The target was the acid stress chaperone HdeB from Nitrobacteraceae, possibly a single domain of it.

Target sequence: MRMSKLIAAMLAASLLAWSQAAAEDKMVVDMSKMTCGELTKLGFQDFAGVTMWLSGYYNASVRNTTIDLYQFAQAAKTVKDFCATSPRATVMSAAERALGIKMPRARS

The starting design was a 77-residue minibinder: SELEEENEEVDDRLLEVLKYLKDAIESGRLGNEEMTREFREVVREIREEFPESEHAKETIAFHAKLVRLALRQRRRS

In silico complex, binder last:
């Protein structure tokens, strides 16, 4: 019994260390994988940054250089509200479903 | 909850004043000083009603940035 518990503890510690090391190795964010749960945990400055980035990413895909700031504010709230009830959804999919738009995807 | 209802009311008031300013800009009804005054009045009311709300402070700051951008762009168009 003691060897089994020690082996399990060592395996659990190894998995935890591996996970922590992987997170610390990157200063890169893949926005296509950002979840609503992560979005709703952000402070408001970071929330504003993410929503503005999503707006720019989408509008570039349709070659639009104008932004209606009322519509942007309304869209940001709509995505925030959707995300509050769907923490496992990605923010890009939340924007697609809540706003009825298509987000460009990375090449497969 | 009561906090969620307060936050929703703050959000709704700020969105409503932005819609009002959008309509005012498109119709040419108000000058920039008048629009700034209208926005500031809504902000003052929110601060008086929800003086301890961190959500209100942050949401006001967000919407104020949008108003400032819109009015600045209008002058330069």
């Amino acid at each position: 019994m003691r060897m089994s518990k020690l082996i399990a503890a060592m395996l659990a510690a190894s998995l935890l260390a591996w996970s922590q090391a992987a997170a610390e190795d990157k200063m890169v964010v893949d926005m296509s994988k950002m979840t609503c749960g992560e979005l709703t945990k952000l402070g408001f400055q970071d929330f504003a940054g993410v929503t503005m980035w999503l707006s720019g990413y989408y509008n570039a895909s349709v070659r639009n250089t104008t932004i209606d700031l009322y519509q942007f504010a309304q869209a940001a709230k709509t995505v925030k509200d959707f995300c509050a009830t769907s923490p496992r959804a990605t923010v890009m999919s939340a924007a697609e479903r809540a706003l009825g738009i298509k987000m460009p995807r990375a090449r497969s | 909850s009561e906090l969620e209802e307060e936050n929703e009311e703050v959000d709704d008031r700020l969105l409503e004043v932005l819609k009002y300013l959008k309509d005012a800009i498109e119709s040419g009804r108000l000058g920039n000083e008048e629009m700034t005054r209208e926005f500031r009045e809504v902000v003052r009311e929110i601060r008086e009603e929800f003086p301890e709300s961190e959500h209100a402070k942050e949401t006001i700051a967000f919407h104020a940035k949008l108003v400032r951008l819109a009015l600045r762009q209008r002058r330069r168009s």

The site was largely helical, with Phe44, Phe47, Ala48, Leu69, Phe72 and Ala73 forming a hydrophobic patch beside Tyr70 and the charged Asp68 and Lys77. The binder met it with helices 1 and 3. Every structure and binding outcome here was computed, not measured. Each variant was compared with its parent, the best design up to that point.

## Positions 22 and 62

With lysine 22 changed to arginine and phenylalanine 62 to glutamine, predicted recognition of the target was poorer. No reliable pose emerged. Arginine could in principle have kept Lys22's salt bridge to target Asp68, so the likelier cost was putting a polar amide where Phe62 had lain against target Phe44, Ala48, Phe72 and Ala73.

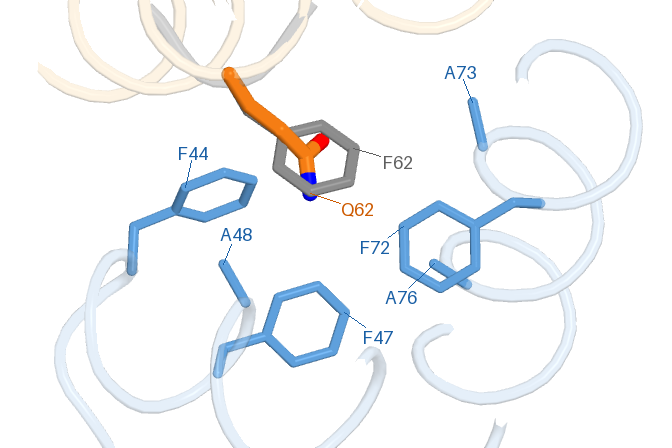
Phenylalanine 62 to glutamine, overlaid on the parent's pose near target Phe44 and Phe72, with the old side chain gray, the new one orange and target residues blue. Only one of the repeated predictions is pictured each time, with dashes for its possible hydrogen bonds; the text goes by what most predictions agree on, which may be fewer bonds.

## Positions 61 and 75

Replacing alanine 61 and arginine 75 with glutamate improved predicted binding, and this variant became the parent. Neither position held a steady target contact before or after, so the contacts did not explain the gain.

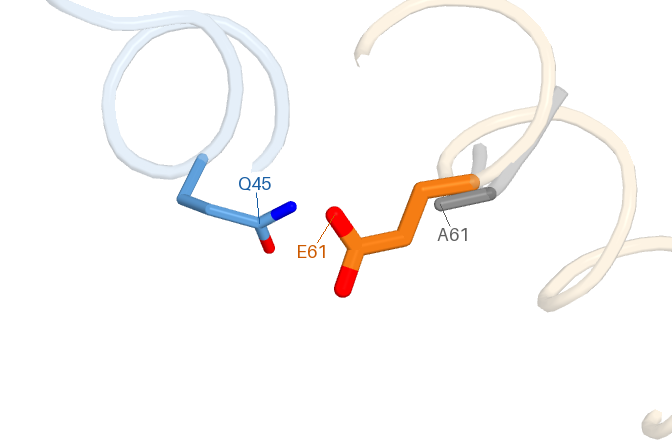
Alanine 61 to glutamate, with target Gln45.

## Positions 15 and 66

The variant with leucine 15 to phenylalanine and leucine 66 to arginine was expected to bind far less tightly. It could not be placed confidently. Leu15 had rested on target Ala73, Gln74 and Lys77, and Leu66 on target Leu69, Phe72 and Ala73. Burying a charge in that hydrophobic patch was probably costly, though the bulkier Phe15 may have contributed.

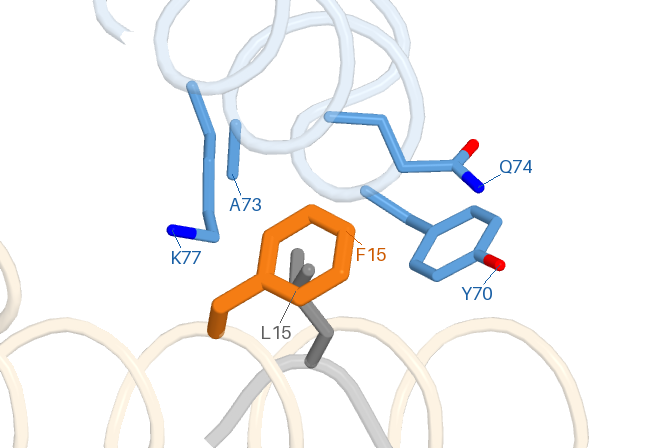
Leucine 15 to phenylalanine, with target Tyr70, Ala73, Gln74 and Lys77.

## Positions 15 and 18

With leucine 15 to methionine and leucine 18 to glutamate, modelled recognition was much poorer. The pose became uncertain. Methionine preserved hydrophobic character, whereas glutamate put a carboxylate where Leu18 had met target Tyr70, making it the more plausible cause.

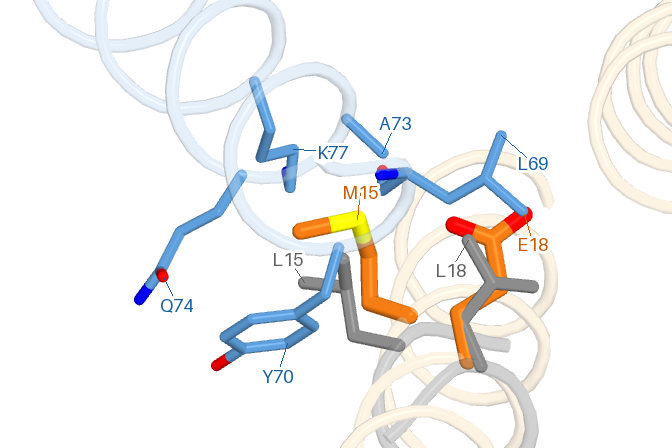
Leucine 15 to methionine and leucine 18 to glutamate, with target Leu69, Tyr70 and Ala73.

## Positions 15 and 18 again

Introducing leucine 15 to isoleucine and leucine 18 to glutamine severely impaired predicted binding. Again no dependable pose formed. Even a neutral polar group may have suited target Tyr70 poorly, but the beta-branched isoleucine could also have disturbed the fit against target Ala73 and Gln74.

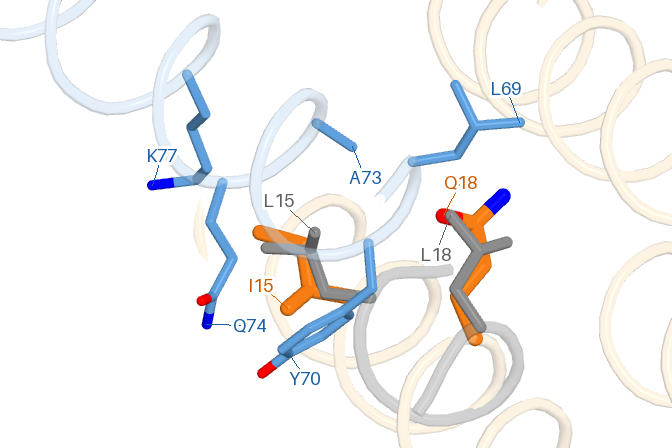
Leucine 15 to isoleucine and leucine 18 to glutamine, with target Tyr70, Ala73 and Gln74.

## Positions 31 and 73

The variant with glycine 31 to serine and glutamine 73 to tryptophan was predicted to bind more tightly, and both replacements were kept. Position 31 lay in a loop and position 73 on helix 3. Neither touched the target consistently in either design, leaving the improvement unexplained.

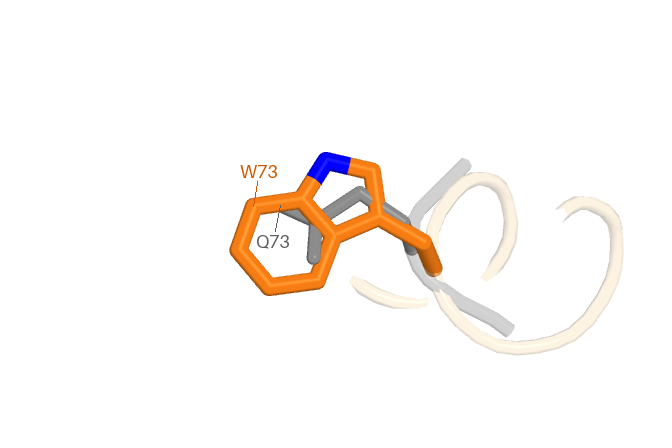
Glutamine 73 to tryptophan, with no target residue near enough to draw.

## Positions 19 and 62

With lysine 19 to alanine and phenylalanine 62 to tryptophan, computed recognition was far poorer. No convincing pose remained. Alanine removed the long chain that had lain along target Tyr70. The indole may also have been too large for Phe62's pocket, which in this parent included target Phe47.

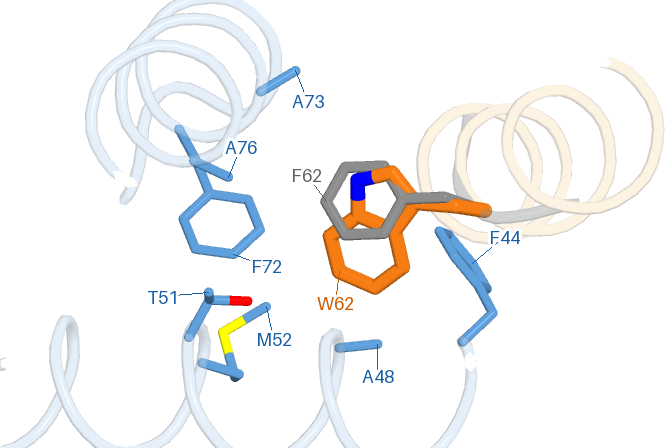
Phenylalanine 62 to tryptophan, overlaid on the parent's pose near target Phe44, Ala48 and Phe72.

## Positions 58 and 66

Changing glutamate 58 to valine and leucine 66 to phenylalanine greatly impaired predicted binding. The binder's placement became unreliable. Valine was perhaps too short to reach target Phe44 as Glu58 had, while a rigid ring at 66 may have crowded target Leu69, Phe72 and Ala73.

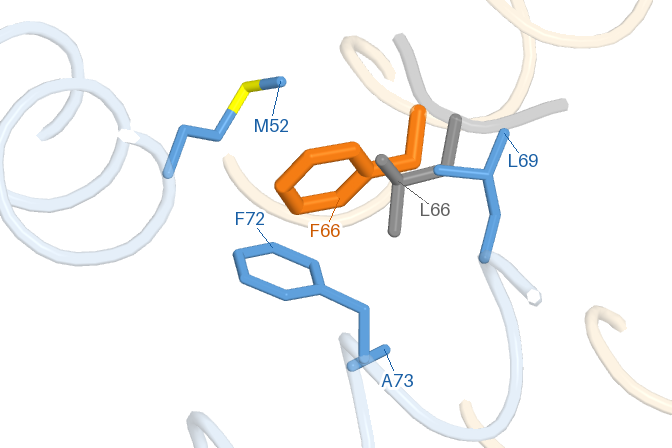
Leucine 66 to phenylalanine, with target Met52, Leu69, Phe72 and Ala73.

## Positions 11 and 18

The variant with aspartate 11 to methionine and leucine 18 to arginine was expected to bind much more weakly. It lacked a trustworthy pose. Methionine could not reproduce Asp11's salt bridge to target Lys77, and arginine introduced charge at the nonpolar contact with target Tyr70. Either could have mattered.

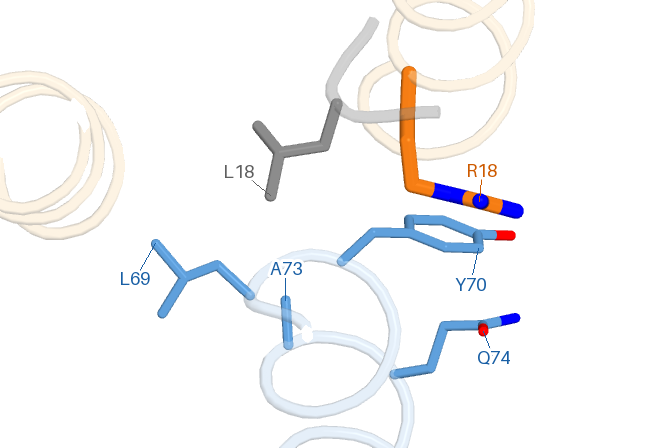
Leucine 18 to arginine, overlaid on the parent's pose near target Leu69, Tyr70 and Ala73.

## Positions 19 and 22

With lysines 19 and 22 both changed to leucine, predicted recognition was far poorer. No pose was well defined. Both lysines had leaned on target Tyr70, and Lys22 had paired with target Asp68. This edge of the site seemed to need reach and charge as well as hydrocarbon.

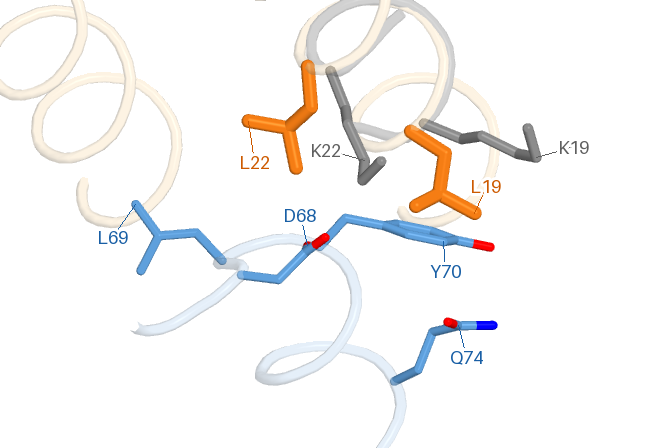
Lysines 19 and 22 to leucine, overlaid on the parent's pose near target Asp68 and Tyr70.

## Positions 63 and 70

Introducing histidine 63 to phenylalanine and alanine 70 to leucine sharply impaired modelled binding. The old residues had only grazed target Ala73 and Leu69, respectively. The new ones packed against them, and Phe62 reached target Ala76. However, Lys22 left target Tyr70, and Glu61 and Lys65 lost the hydrogen bonds they made to target Gln45 in the parent. The added bulk may have shifted the binder.

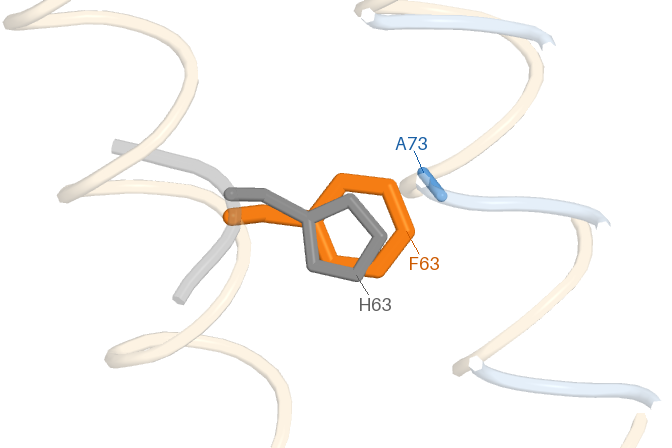
Histidine 63 to phenylalanine, with target Ala73.

## Positions 62 and 69

The variant with phenylalanine 62 to lysine and leucine 69 to valine was predicted to bind far less tightly. It could not be positioned with confidence. Lysine put a charge into the pocket lined by target Phe44, Phe47 and Phe72, probably a heavy penalty. Valine also shortened the side chain that had touched the target's own Leu69.

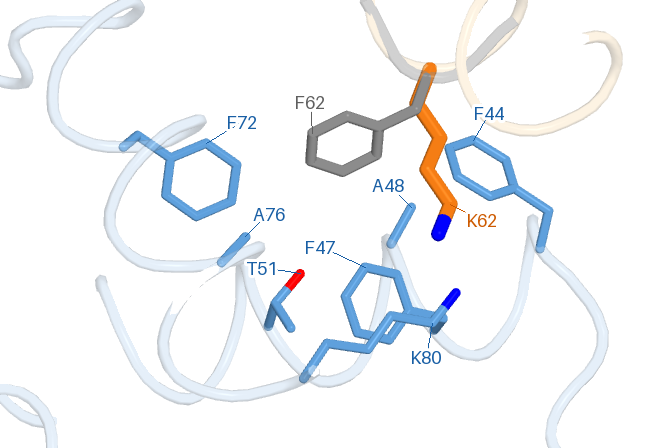
Phenylalanine 62 to lysine, overlaid on the parent's pose near target Phe44, Phe47 and Phe72.

## Positions 20 and 65

With tyrosine 20 to aspartate and lysine 65 to methionine, predicted recognition was better, and this variant became the parent. Position 20 had no steady target contact either way. Met65 traded lysine's hydrogen bond to target Gln45 for packing on Ala48, plausibly extending the hydrophobic interface, though its effect was not isolated.

Nearby, Glu58 gained a hydrogen bond to the backbone of target Phe44, and Phe62 moved from target Ala73 to Ala76. Glu61 lost its bond to target Gln45, and Leu66 its contact with target Leu69.

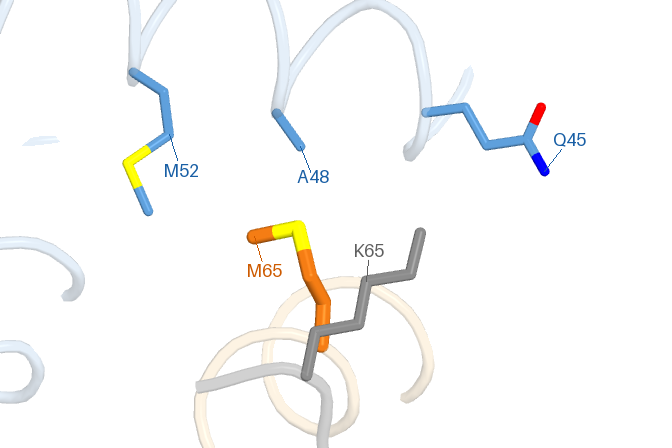
Lysine 65 to methionine, with target Gln45, Ala48 and Met52.

## Positions 18 and 58

Changing leucine 18 to phenylalanine and glutamate 58 to arginine badly impaired computed binding. Phe18 spread from target Tyr70 onto Leu69 and Ala73, and Phe62 and Met65 picked up target Phe44. Arg58, however, only brushed target Leu42 and Phe44. Losing glutamate's packing and backbone hydrogen bond may have outweighed the new contacts.

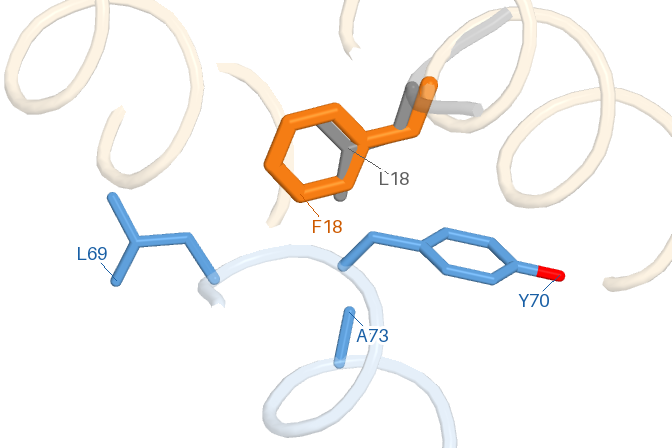
Leucine 18 to phenylalanine, with target Leu69, Tyr70 and Ala73.

## Positions 18 and 58 again

The variant with leucine 18 to tyrosine and glutamate 58 to aspartate was expected to bind much less tightly. Tyr18 added target Leu69 to its Tyr70 contact, and Phe62 regained target Ala73. Asp58 kept the charge but scarcely reached target Phe44 and lost the hydrogen bond. That suggested length mattered at 58, although a ring at 18 could also have been unfavorable.

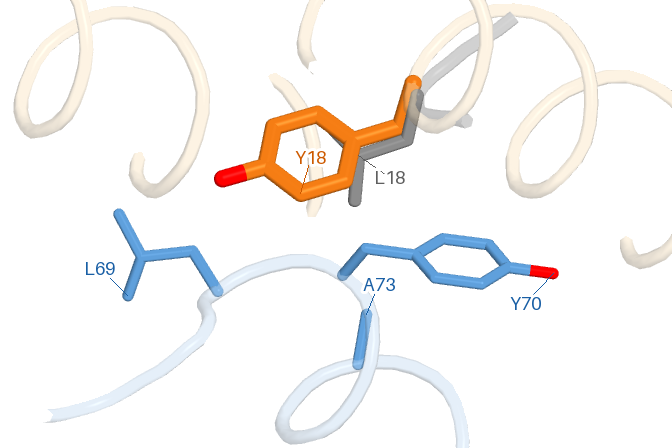
Leucine 18 to tyrosine, with target Leu69, Tyr70 and Ala73.

## Positions 8 and 62

With glutamate 8 to alanine and phenylalanine 62 to tryptophan, modelled recognition was far poorer. Ala8 gave up the salt bridge to target Lys77, along with an unfavorable approach to Asp81, while Leu15 gained contact with target Lys77. Trp62 stayed in the pocket but exchanged target Ala48 for Phe44. Met65 also lost target Ala48, and Glu58 its backbone hydrogen bond, suggesting that the larger ring displaced its neighbors.

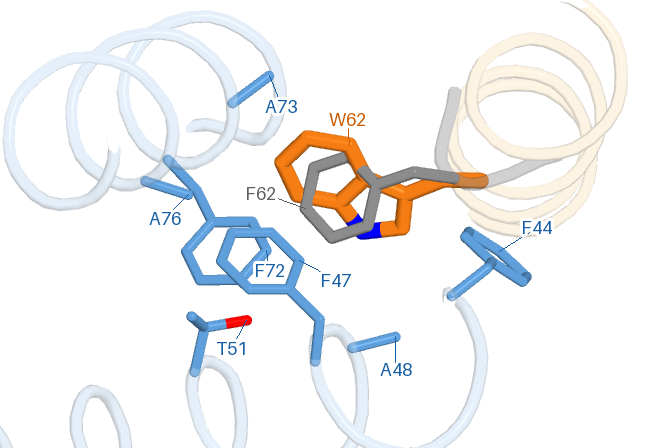
Phenylalanine 62 to tryptophan, with target Phe44, Phe47, Phe72 and Ala76.

## What the target favored

The best design carried Asp20, Ser31, Glu61, Met65, Trp73 and Glu75. It was predicted to bind far better than the start, with a confidently modelled interface.

Final sequence: SELEEENEEVDDRLLEVLKDLKDAIESGRLSNEEMTREFREVVREIREEFPESEHAKETIEFHAMLVRLALRWRERS

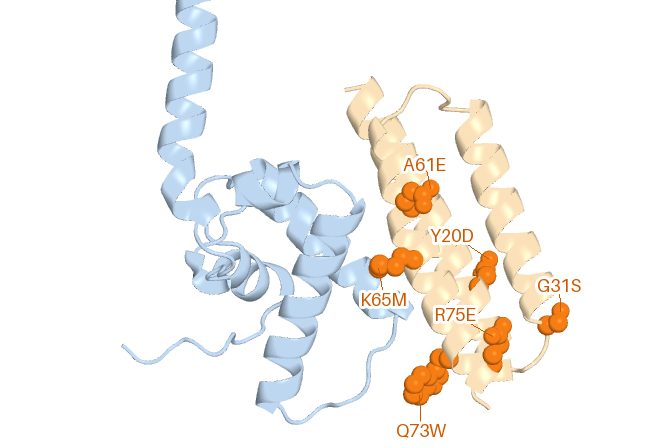
The final complex, with the target pale blue, the binder pale orange and side chains that differ from the start as orange spheres.

Because replacements came in pairs, individual preferences remained inferences. On helix 3, the predictions favored phenylalanine at 62 among target Phe47, Ala48, Phe72 and Ala76, flanked by methionine at 65 and leucines at 66 and 69. They favored glutamate at 58, long enough to reach the backbone of target Phe44, whose side-on contact with the binder also involved Glu61.

On helix 1, they favored leucines at 15 and 18 and lysines at 19 and 22 around target Tyr70. Salt bridges framed this patch, from Lys22 to target Asp68 and from Glu8 and Asp11 to target Lys77.

The predictions argued against polar or charged groups at 18, 62 and 66, larger rings at those positions, added bulk at 63 and 70, and removing the flanking charges. Extra contacts alone did not secure better predicted binding, and every improved variant left the leucines and Phe62 in place.